The target is bacterial ribosomal RNA small subunit methyltransferase G.

Target sequence: MFHVEHSGGTAMVRPAGAGGPSPDLLREVLAEAGIEVFADVAERLAVHANEMLRWNRSIRLTAIADPVAVATKHVADSLLLLRFAPFPGRLLDFGSGAGYPGIPLALYLPGTRVTLLEASVKKCAFLSRVRGMLELSNVEVVQGRLDQRGNPALKTYDHIVTRATASPAEVIPLLSPYLSDGGRFLFMMGPGAREAVPESFPGAMVRRERFRLPRGMGEREILEVEYPGL

Starting nanobody, numbered sequentially rather than by an antibody scheme: QVQLQESGGGLVQAGGSLRLSCAASGTISSKNEEGWYRQAPGKEREFVATIYSDGSTNYADSVKGRFTISRDNAKNTVYLQMNSLKPEDTAVYYCAVIQFPFRIKFYWGQGTQVTVSS

Predicted structure:
């Protein structure tokens, strides 16, 4: 996506300021993480973040409102998944919430088809609003809970990502029926989650990567569990 | 550093075909996305097609079934075969490479004009 920085031309509708991160802050933060972002992508990332903060006044989308904290703990955290790219095929964001990591990934990788699974009607309304504002043709919002009965709206997915608090031991059996042959899980974990992670995953290839968030905003870990199939 | 050069654009009548080429020079990481984007006058640049390092592909809905992306690894070249062209396909077509994982970088060609007359 190439930028047309416009004071004078047709531009994306800019949301009224909600006190969120500017596109410039997002570019700076992401560059510190080794992620190049063009101005138009940074503008779109800012639209998503600022719309989240606007809706946060009425529904609880996040406990994080500070612009630097949003830029690091939501946006940069989400795009650190690019260390595991490419993402060919379909990607499921399980428990998408405010759309992190699914929406930043869809913005950066328009060739990846992203499904945002979210149980809350109010959060799905927010996700659908953002999808419409940003014209994200590669994004689908699926409202629903996933339990042992399944969800008929889901397809199979080559990549299943989650920032939810449920452990890999809980998530893998629940979502394995929706994992494509040769697919993988990517678990986005904060500093306190290590204790709940099994040492091994039978039949899987496991990769762990640890990251420092930009601006000294903490450490993160991404756990990849890949099932190569036959 | 990667450099990309498109060729194969031109003028064609509706229903016709064109094949675009994108020759890459420089070192591309083994983990990458190569693709085509287009920009019509007064519109935002939009995704057309992607081919991944594993050979899999994806297409925008507007071109699916009419366009085919492919790669010749020996020539380090990506192609876009465009069939059943419509006036709505008129745009500047850009090839792009995203490379991963250590430094996430995006490279663009200069673009090639495709004009589909009615």
């Amino acid at each position: 996506m190439f930028h047309v920085e416009h004071s004078g031309g047709t531009a994306m509708v800019r949301p009224a300021g909600a006190g969120g991160p500017s596109p410039d802050l997002l570019r700076e933060v992401l560059a510190e993480a080794g992620i190049e972002v063009f101005a138009d992508v940074a503008e779109r990332l800012a639209v998503h973040a600022n719309e989240m903060l606007r809706w946060n006044r009425s529904i609880r989308l996040t406990a994080i409102a500070d612009p630097v904290a949003v830029a690091t703990k939501h946006v940069a955290d989400s795009l650190l998944l690019l260390r595991f790219a490419p993402f060919p095929g379909r990607l499921l964001d399980f428990g998408s919430g405010a759309g992190y990591p699914g929406i930043p990934l869809a913005l950066y990788l328009p060739g990846t088809r992203v499904t945002l699974l979210e149980a809350s009607v109010k959060k799905c309304a927010f996700l659908s609003r953002v999808r419409g504002m940003l014209e994200l043709s590669n994004v689908e919002v699926v409202q629903g809970r996933l339990d042992q009965r399944g969800n008929p709206a889901l397809k199979t997915y080559d990549h299943i990502v989650t920032r939810a608090t449920a452990s890999p031991a809980e998530v893998i059996p629940l979502l394995s029926p929706y994992l494509s042959d040769g697919g993988r899980f990517l678990f986005m974990m904060g500093p306190g989650a290590r204790e709940a992670v099994p040492e091994s995953f039978p039949g899987a290839m496991v990769r762990r990567e640890r990251f420092r968030l930009p601006r000294g905003m903490g450490e993160r870990e991404i756990l990849e569990v890949e099932y190569p199939g036959l | 550093q990667v450099q990309l050069q498109e060729s194969g654009g031109g003028l064609v009548q509706a229903g016709g075909s064109l094949r675009l080429s994108c020759a890459a020079s420089g070192t591309i990481s083994s983990k990458n996305e190569e693709g085509w984007y287009r920009q019509a006058p007064g519109k935002e640049r939009e995704f057309v097609a992607t081919i991944y390092s594993d050979g899999s592909t994806n297409y925008a809905d507007s071109v699916k079934g009419r366009f085919t992306i492919s790669r010749d690894n020996a020539k380090n070249t990506v192609y876009l075969q465009m069939n059943s062209l419509k006036p709505e396909d008129t745009a500047v077509y850009y090839c792009a490479v995203i490379q991963f994982p250590f430094r996430i970088k995006f490279y663009w060609g200069q673009g090639t004009q495709v004009t589909v007359s009615s």

All structures and binding outcomes here are predicted by computation, and none comes from an experiment.

The first step combines p.Tyr52Met and p.Ser56His in the binder's CDR2, and the calculation strongly disfavors it. Tyr52 lies against target Pro86 and Pro88 and hydrogen-bonds to the backbone of Gly111. Methionine keeps Pro88 and reaches Phe87, but gives up Pro86 and the bond, while His56 rests on the proline, Pro88, that serine only grazes. A flexible chain may cover this loop less well than a ring, though either mutation could be responsible.

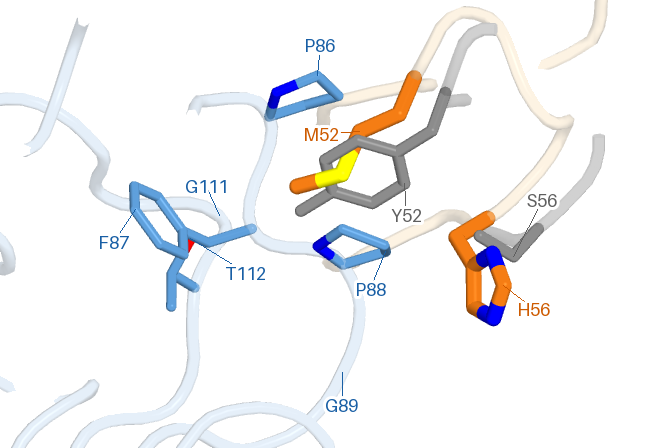
Binder mutations p.Tyr52Met and p.Ser56His near target Pro86, Phe87, Pro88 and Gly111, with old side chains gray, new ones orange and target residues blue. The close-ups each come from a single predicted structure, whose polar contacts are dashed; only those that persist from model to model count as bonds in the text.

On its own, p.Tyr52Phe is favored. Removing the hydroxyl costs the hydrogen bond to target Gly111, but the ring stays on Pro86 and Pro88 and now meets Phe87. Aromatic faces stack well against prolines, and that packing appears to matter more than the bond. This design becomes the parent sequence.

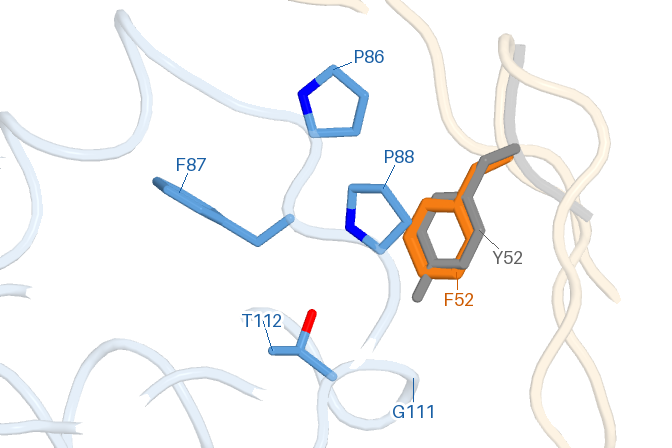
Binder mutation p.Tyr52Phe beside target Pro86, Phe87, Pro88 and Gly111.

Pairing p.Ser56Tyr with p.Ile104Phe in CDR3 is heavily disfavored. In the parent sequence, Ser56 just brushes target Pro88, whereas Ile104 nestles among Ile35, Leu82 and Tyr108 and forms backbone-to-backbone hydrogen bonds with Gly34 and Glu36. The variant cannot be placed reliably on the target, so there are no new contacts to interpret. Crowding at 104 is plausible, but Tyr56 is not excluded.

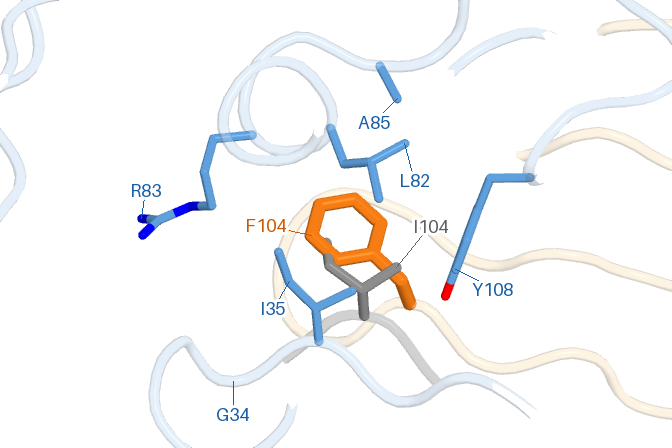
Binder mutation p.Ile104Phe among target Gly34, Ile35, Leu82 and Tyr108.

In CDR1, the calculation disfavors p.Lys31Thr. Lysine lies against target Pro86, while the shorter threonine only skims Ala85 and Pro86. Reach seems to count here, and Lys31 stays.

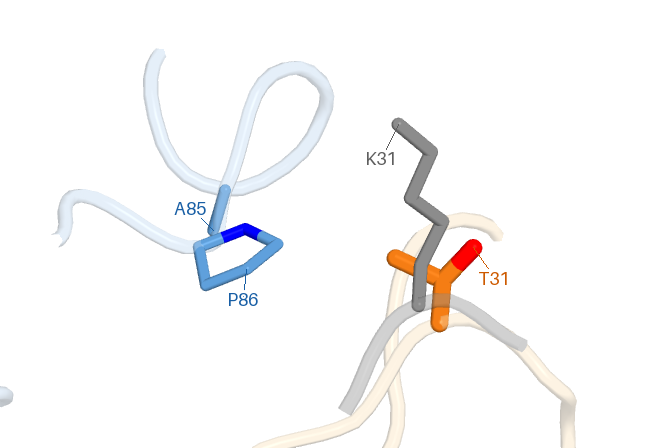
Binder mutation p.Lys31Thr next to target Ala85 and Pro86.

The CDR3 mutation p.Phe102Leu makes little difference to the calculation. Phenylalanine has only glancing contact with target Gly34 and Arg83, and leucine is similarly loose against Arg83. There is little packing to lose, and the parent sequence is unchanged.

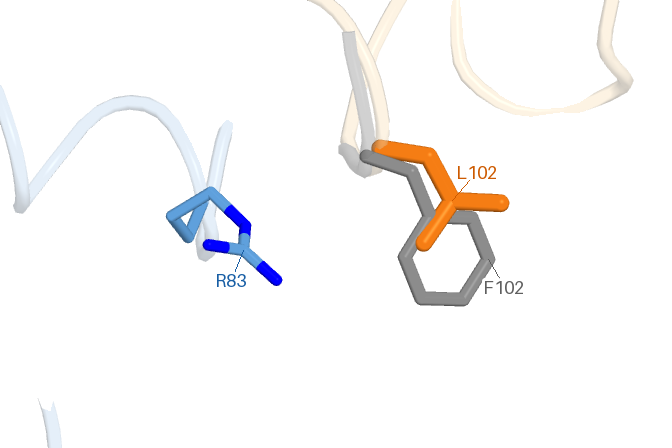
Binder mutation p.Phe102Leu near target Arg83.

The next step, p.Lys31Arg with p.Phe106Ile, is favored. Where lysine rests on target Pro86, arginine contacts Phe84 and hydrogen-bonds to the backbone of Arg83 and Ala85, despite the like charge of nearby Arg207. Its guanidinium group is well suited to donating such bonds. In CDR3, Ile106 keeps phenylalanine's contact with target Tyr108 but loses Phe38 and a backbone bond to Glu36. Elsewhere, binder Lys105 settles against target Glu36 and binder Thr50 leaves Gly111. The gain cannot be assigned to one mutation, and both enter the parent sequence.

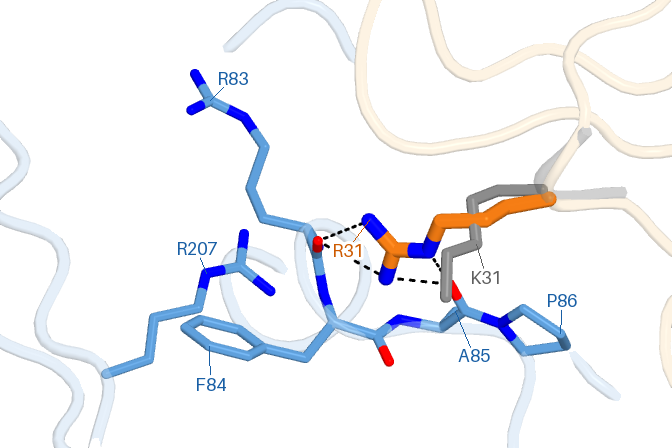
Binder mutation p.Lys31Arg with target Arg83, Phe84, Ala85, Pro86 and Arg207.

Together, p.Asp54Asn and p.Ser56Thr in CDR2 are neither favored nor disfavored. Asparagine touches target Pro88 as aspartate does, and threonine remains as marginal to it as serine. The charge at 54 seems unimportant beside this nonpolar ring. Neither mutation is kept.

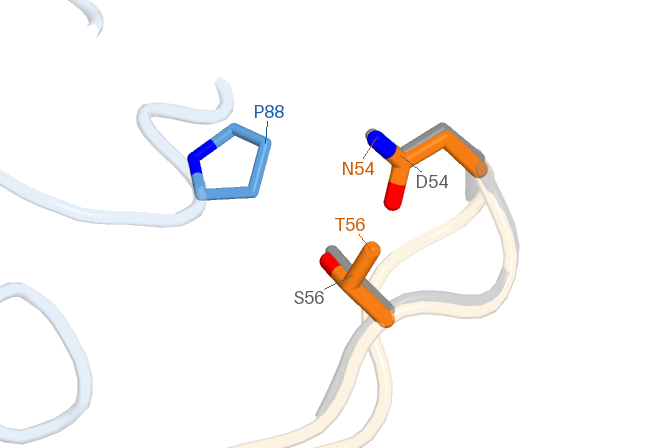
Binder mutations p.Asp54Asn and p.Ser56Thr beside target Pro88.

The calculation favors the combination of p.Glu34Thr, p.Asn58Gly and p.Pro101Gly, one in each CDR. Binder position 34 has no lasting target contact before or after. Gly58 forfeits asparagine's hydrogen bonds to target Gly111 and Arg113, and Gly101 loses most of proline's contact with Arg83.

Other contacts shift around them. Binder Arg31 moves from target Phe84 to Pro86, binder Ile98 meets target Tyr108 as Ile106 leaves it, and the backbone of binder Phe102 bonds to Arg83. Binder Tyr37 loses target Pro110. The glycines may let the loops settle differently, but the contacts do not clearly explain the gain. All three mutations are carried forward.

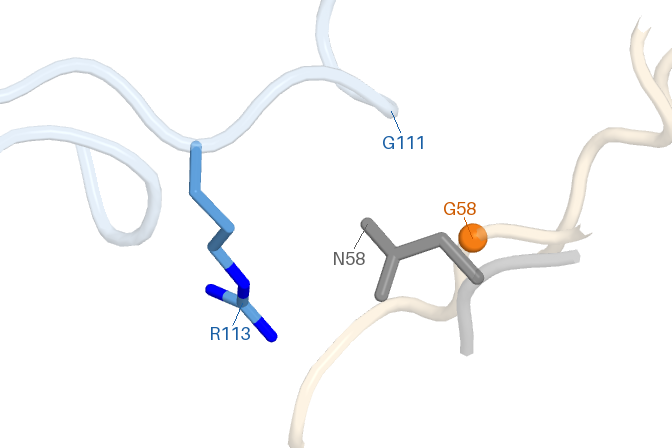
Binder mutation p.Asn58Gly near target Gly111 and Arg113.

A step introducing p.Arg31Leu and p.Ile104Leu is strongly disfavored. Leu31 cannot supply arginine's hydrogen bonds to target Arg83 and Ala85, and it makes no stable contact. Leu104 retains target Leu82, Tyr108 and the bond to Gly34, but loses Ile35 and the bond to Glu36. Binder Phe100 also slips off target Leu82 and Pro86, and the salt bridge from binder Glu44 to target Arg44 disappears. Isoleucine's branching near the backbone may help hold CDR3 in register, although the two mutations cannot be separated.

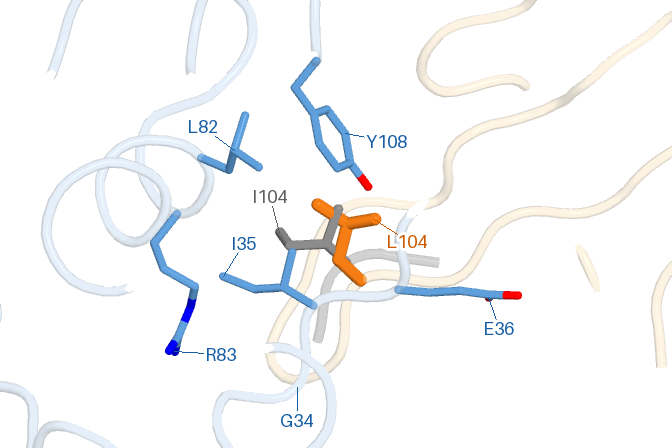
Binder mutation p.Ile104Leu with target Gly34, Ile35, Glu36, Leu82 and Tyr108.

With p.Arg31Lys and p.Ile106Leu, the prediction hardly moves. Lysine keeps target Pro86 but drops arginine's bonds to the target backbone. In this parent sequence, Ile106 lies along target Glu36, Val37 and Phe38 with a backbone bond to Glu36, and leucine reproduces all of this. Binder Tyr37 regains target Pro110, while binder Phe100 loses Leu82. Arginine's hydrogen bonds therefore look dispensable, at least in this pairing. Arg31 and Ile106 remain.

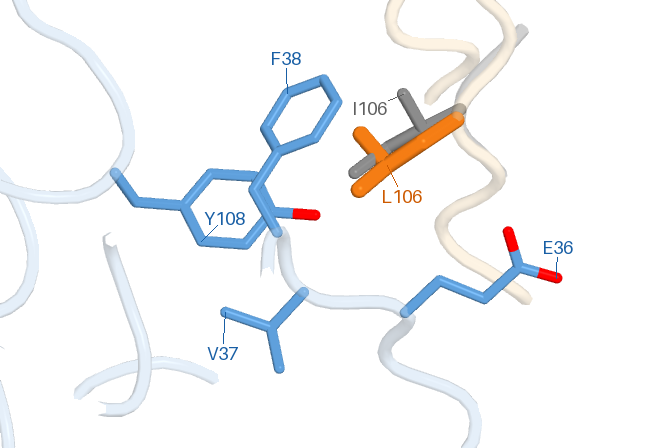
Binder mutation p.Ile106Leu along target Glu36, Val37 and Phe38, with Tyr108 also drawn.

The calculation is indifferent to p.Phe102Ile. The backbone bond from binder Phe102 to target Arg83 goes, and isoleucine only brushes Gly34 and Arg83. As with leucine earlier, the position seems to tolerate an aliphatic side chain, and the parent sequence stands.

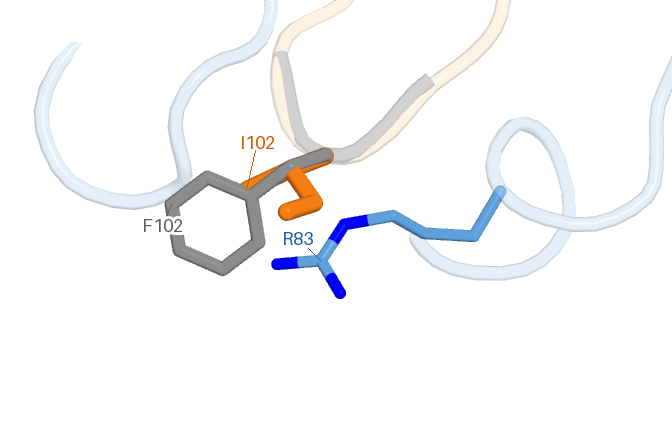
Binder mutation p.Phe102Ile beside target Arg83.

Combining p.Phe52Gln with p.Arg103Trp in CDR3 is sharply disfavored. Glutamine still touches target Pro86 and Pro88, but offers a polar amide in place of a flat nonpolar face. Trp103 presses on target Gly34, whereas arginine only grazes Ala31 and Gly34. Binder Tyr37 and Asp54 gain contacts with target Phe38 and Pro88, respectively, but binder Phe47 leaves target Gly111. Binder Glu44 exchanges its salt bridge to target Arg44 for a position near the like-charged target Glu43. These shifts suggest a disturbed fit, which either mutation could cause.

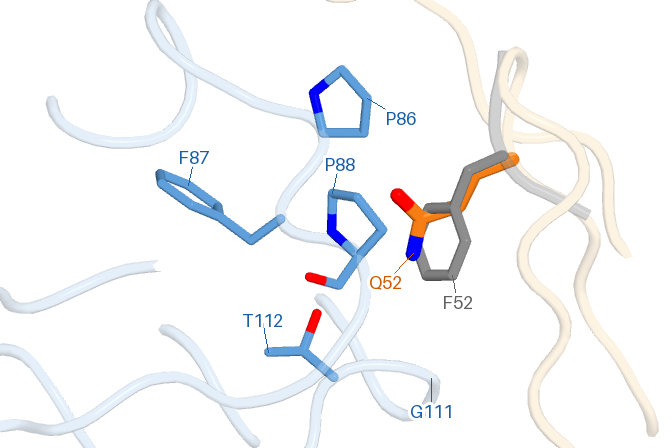
Binder mutation p.Phe52Gln near target Pro86, Phe87 and Pro88.

The pair p.Phe52Leu and p.Phe102Val is disfavored by the calculation. Leucine keeps contact with target Pro86 and Pro88, while Val102 loses the backbone bond to Arg83. Binder Asp54 again meets target Pro88, and the Glu44 salt bridge and the contact of binder Phe47 with target Gly111 are again lost. Because position 102 tolerates leucine and isoleucine, the missing ring at 52 is the likelier cause, though valine is untested alone.

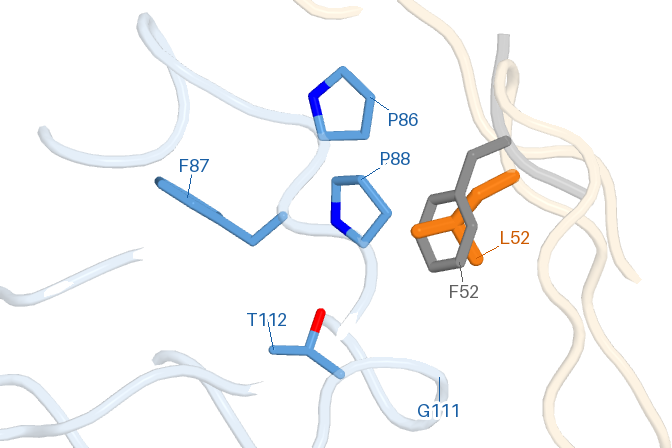
Binder mutation p.Phe52Leu near target Pro86, Phe87 and Pro88.

Making p.Glu33Trp in CDR1 alongside p.Lys105Asn in CDR3 is disfavored. Tryptophan covers target Leu109 and Pro110, where glutamate only skims Leu109, and binder Tyr37 gains target Phe38. Asn105, however, gives up lysine's packing and salt bridge with target Glu36. The added nonpolar contact may not repay the lost charge pair, or the tryptophan may itself fit poorly.

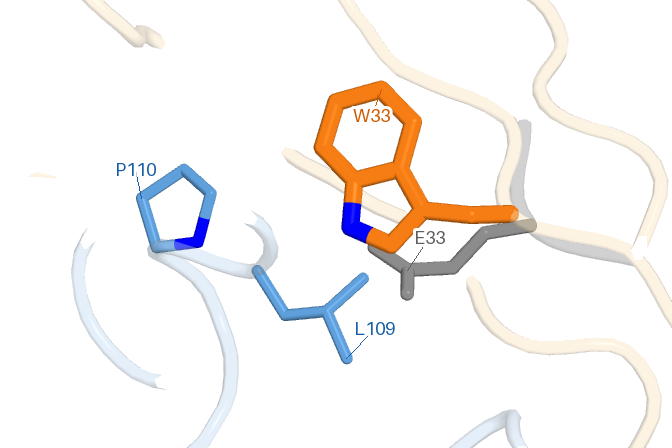
Binder mutation p.Glu33Trp beside target Leu109 and Pro110.

The best design overall carries p.Lys31Arg, p.Glu34Thr, p.Tyr52Phe, p.Asn58Gly, p.Pro101Gly and p.Phe106Ile. The calculation strongly favors it over the starting nanobody and models its interface with confidence.

Final sequence: QVQLQESGGGLVQAGGSLRLSCAASGTISSRNETGWYRQAPGKEREFVATIFSDGSTGYADSVKGRFTISRDNAKNTVYLQMNSLKPEDTAVYYCAVIQFGFRIKIYWGQGTQVTVSS

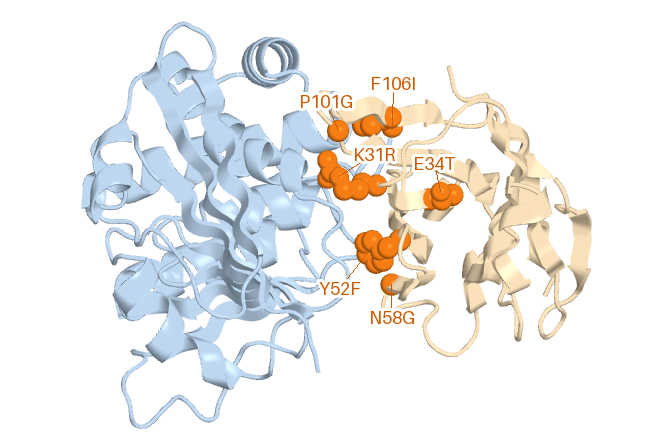
The final complex, with the target pale blue, the binder pale orange and the side chains that differ from the start shown as orange spheres.

Against this target, the predictions favor nonpolar side chains over the proline-rich loops, with CDR3 bonded through its backbone to the stretch from Gly34 to Glu36. At binder position 52 they prefer phenylalanine, lying on target Pro86 and Pro88, and every tested design without a ring there is disfavored. Binder Phe100 covers target Leu82, Ala85, Pro86 and Leu109, while binder Phe47 covers Pro110 and Gly111, though neither is varied. Isoleucine is the best-supported choice at 104, among target Ile35, Leu82 and Tyr108. Either isoleucine or leucine suits 106, beside target Val37 and Phe38.

Binder position 31 appears to need a long, basic side chain, arginine or lysine, that reaches the target loop around Pro86. The modelled interface also pairs binder Lys105, Glu44 and Asp61 with target Glu36, Arg44 and Arg113, respectively. Binder position 102 accepts several hydrophobic residues, and 54 and 56 accept conservative changes.

The predictions argue against threonine at binder position 31. With less certainty, since these are tested only in combination, they also argue against leucine at 31, bulky rings at 33, 56 or 103, replacing Ile104, and removing the charge at 105.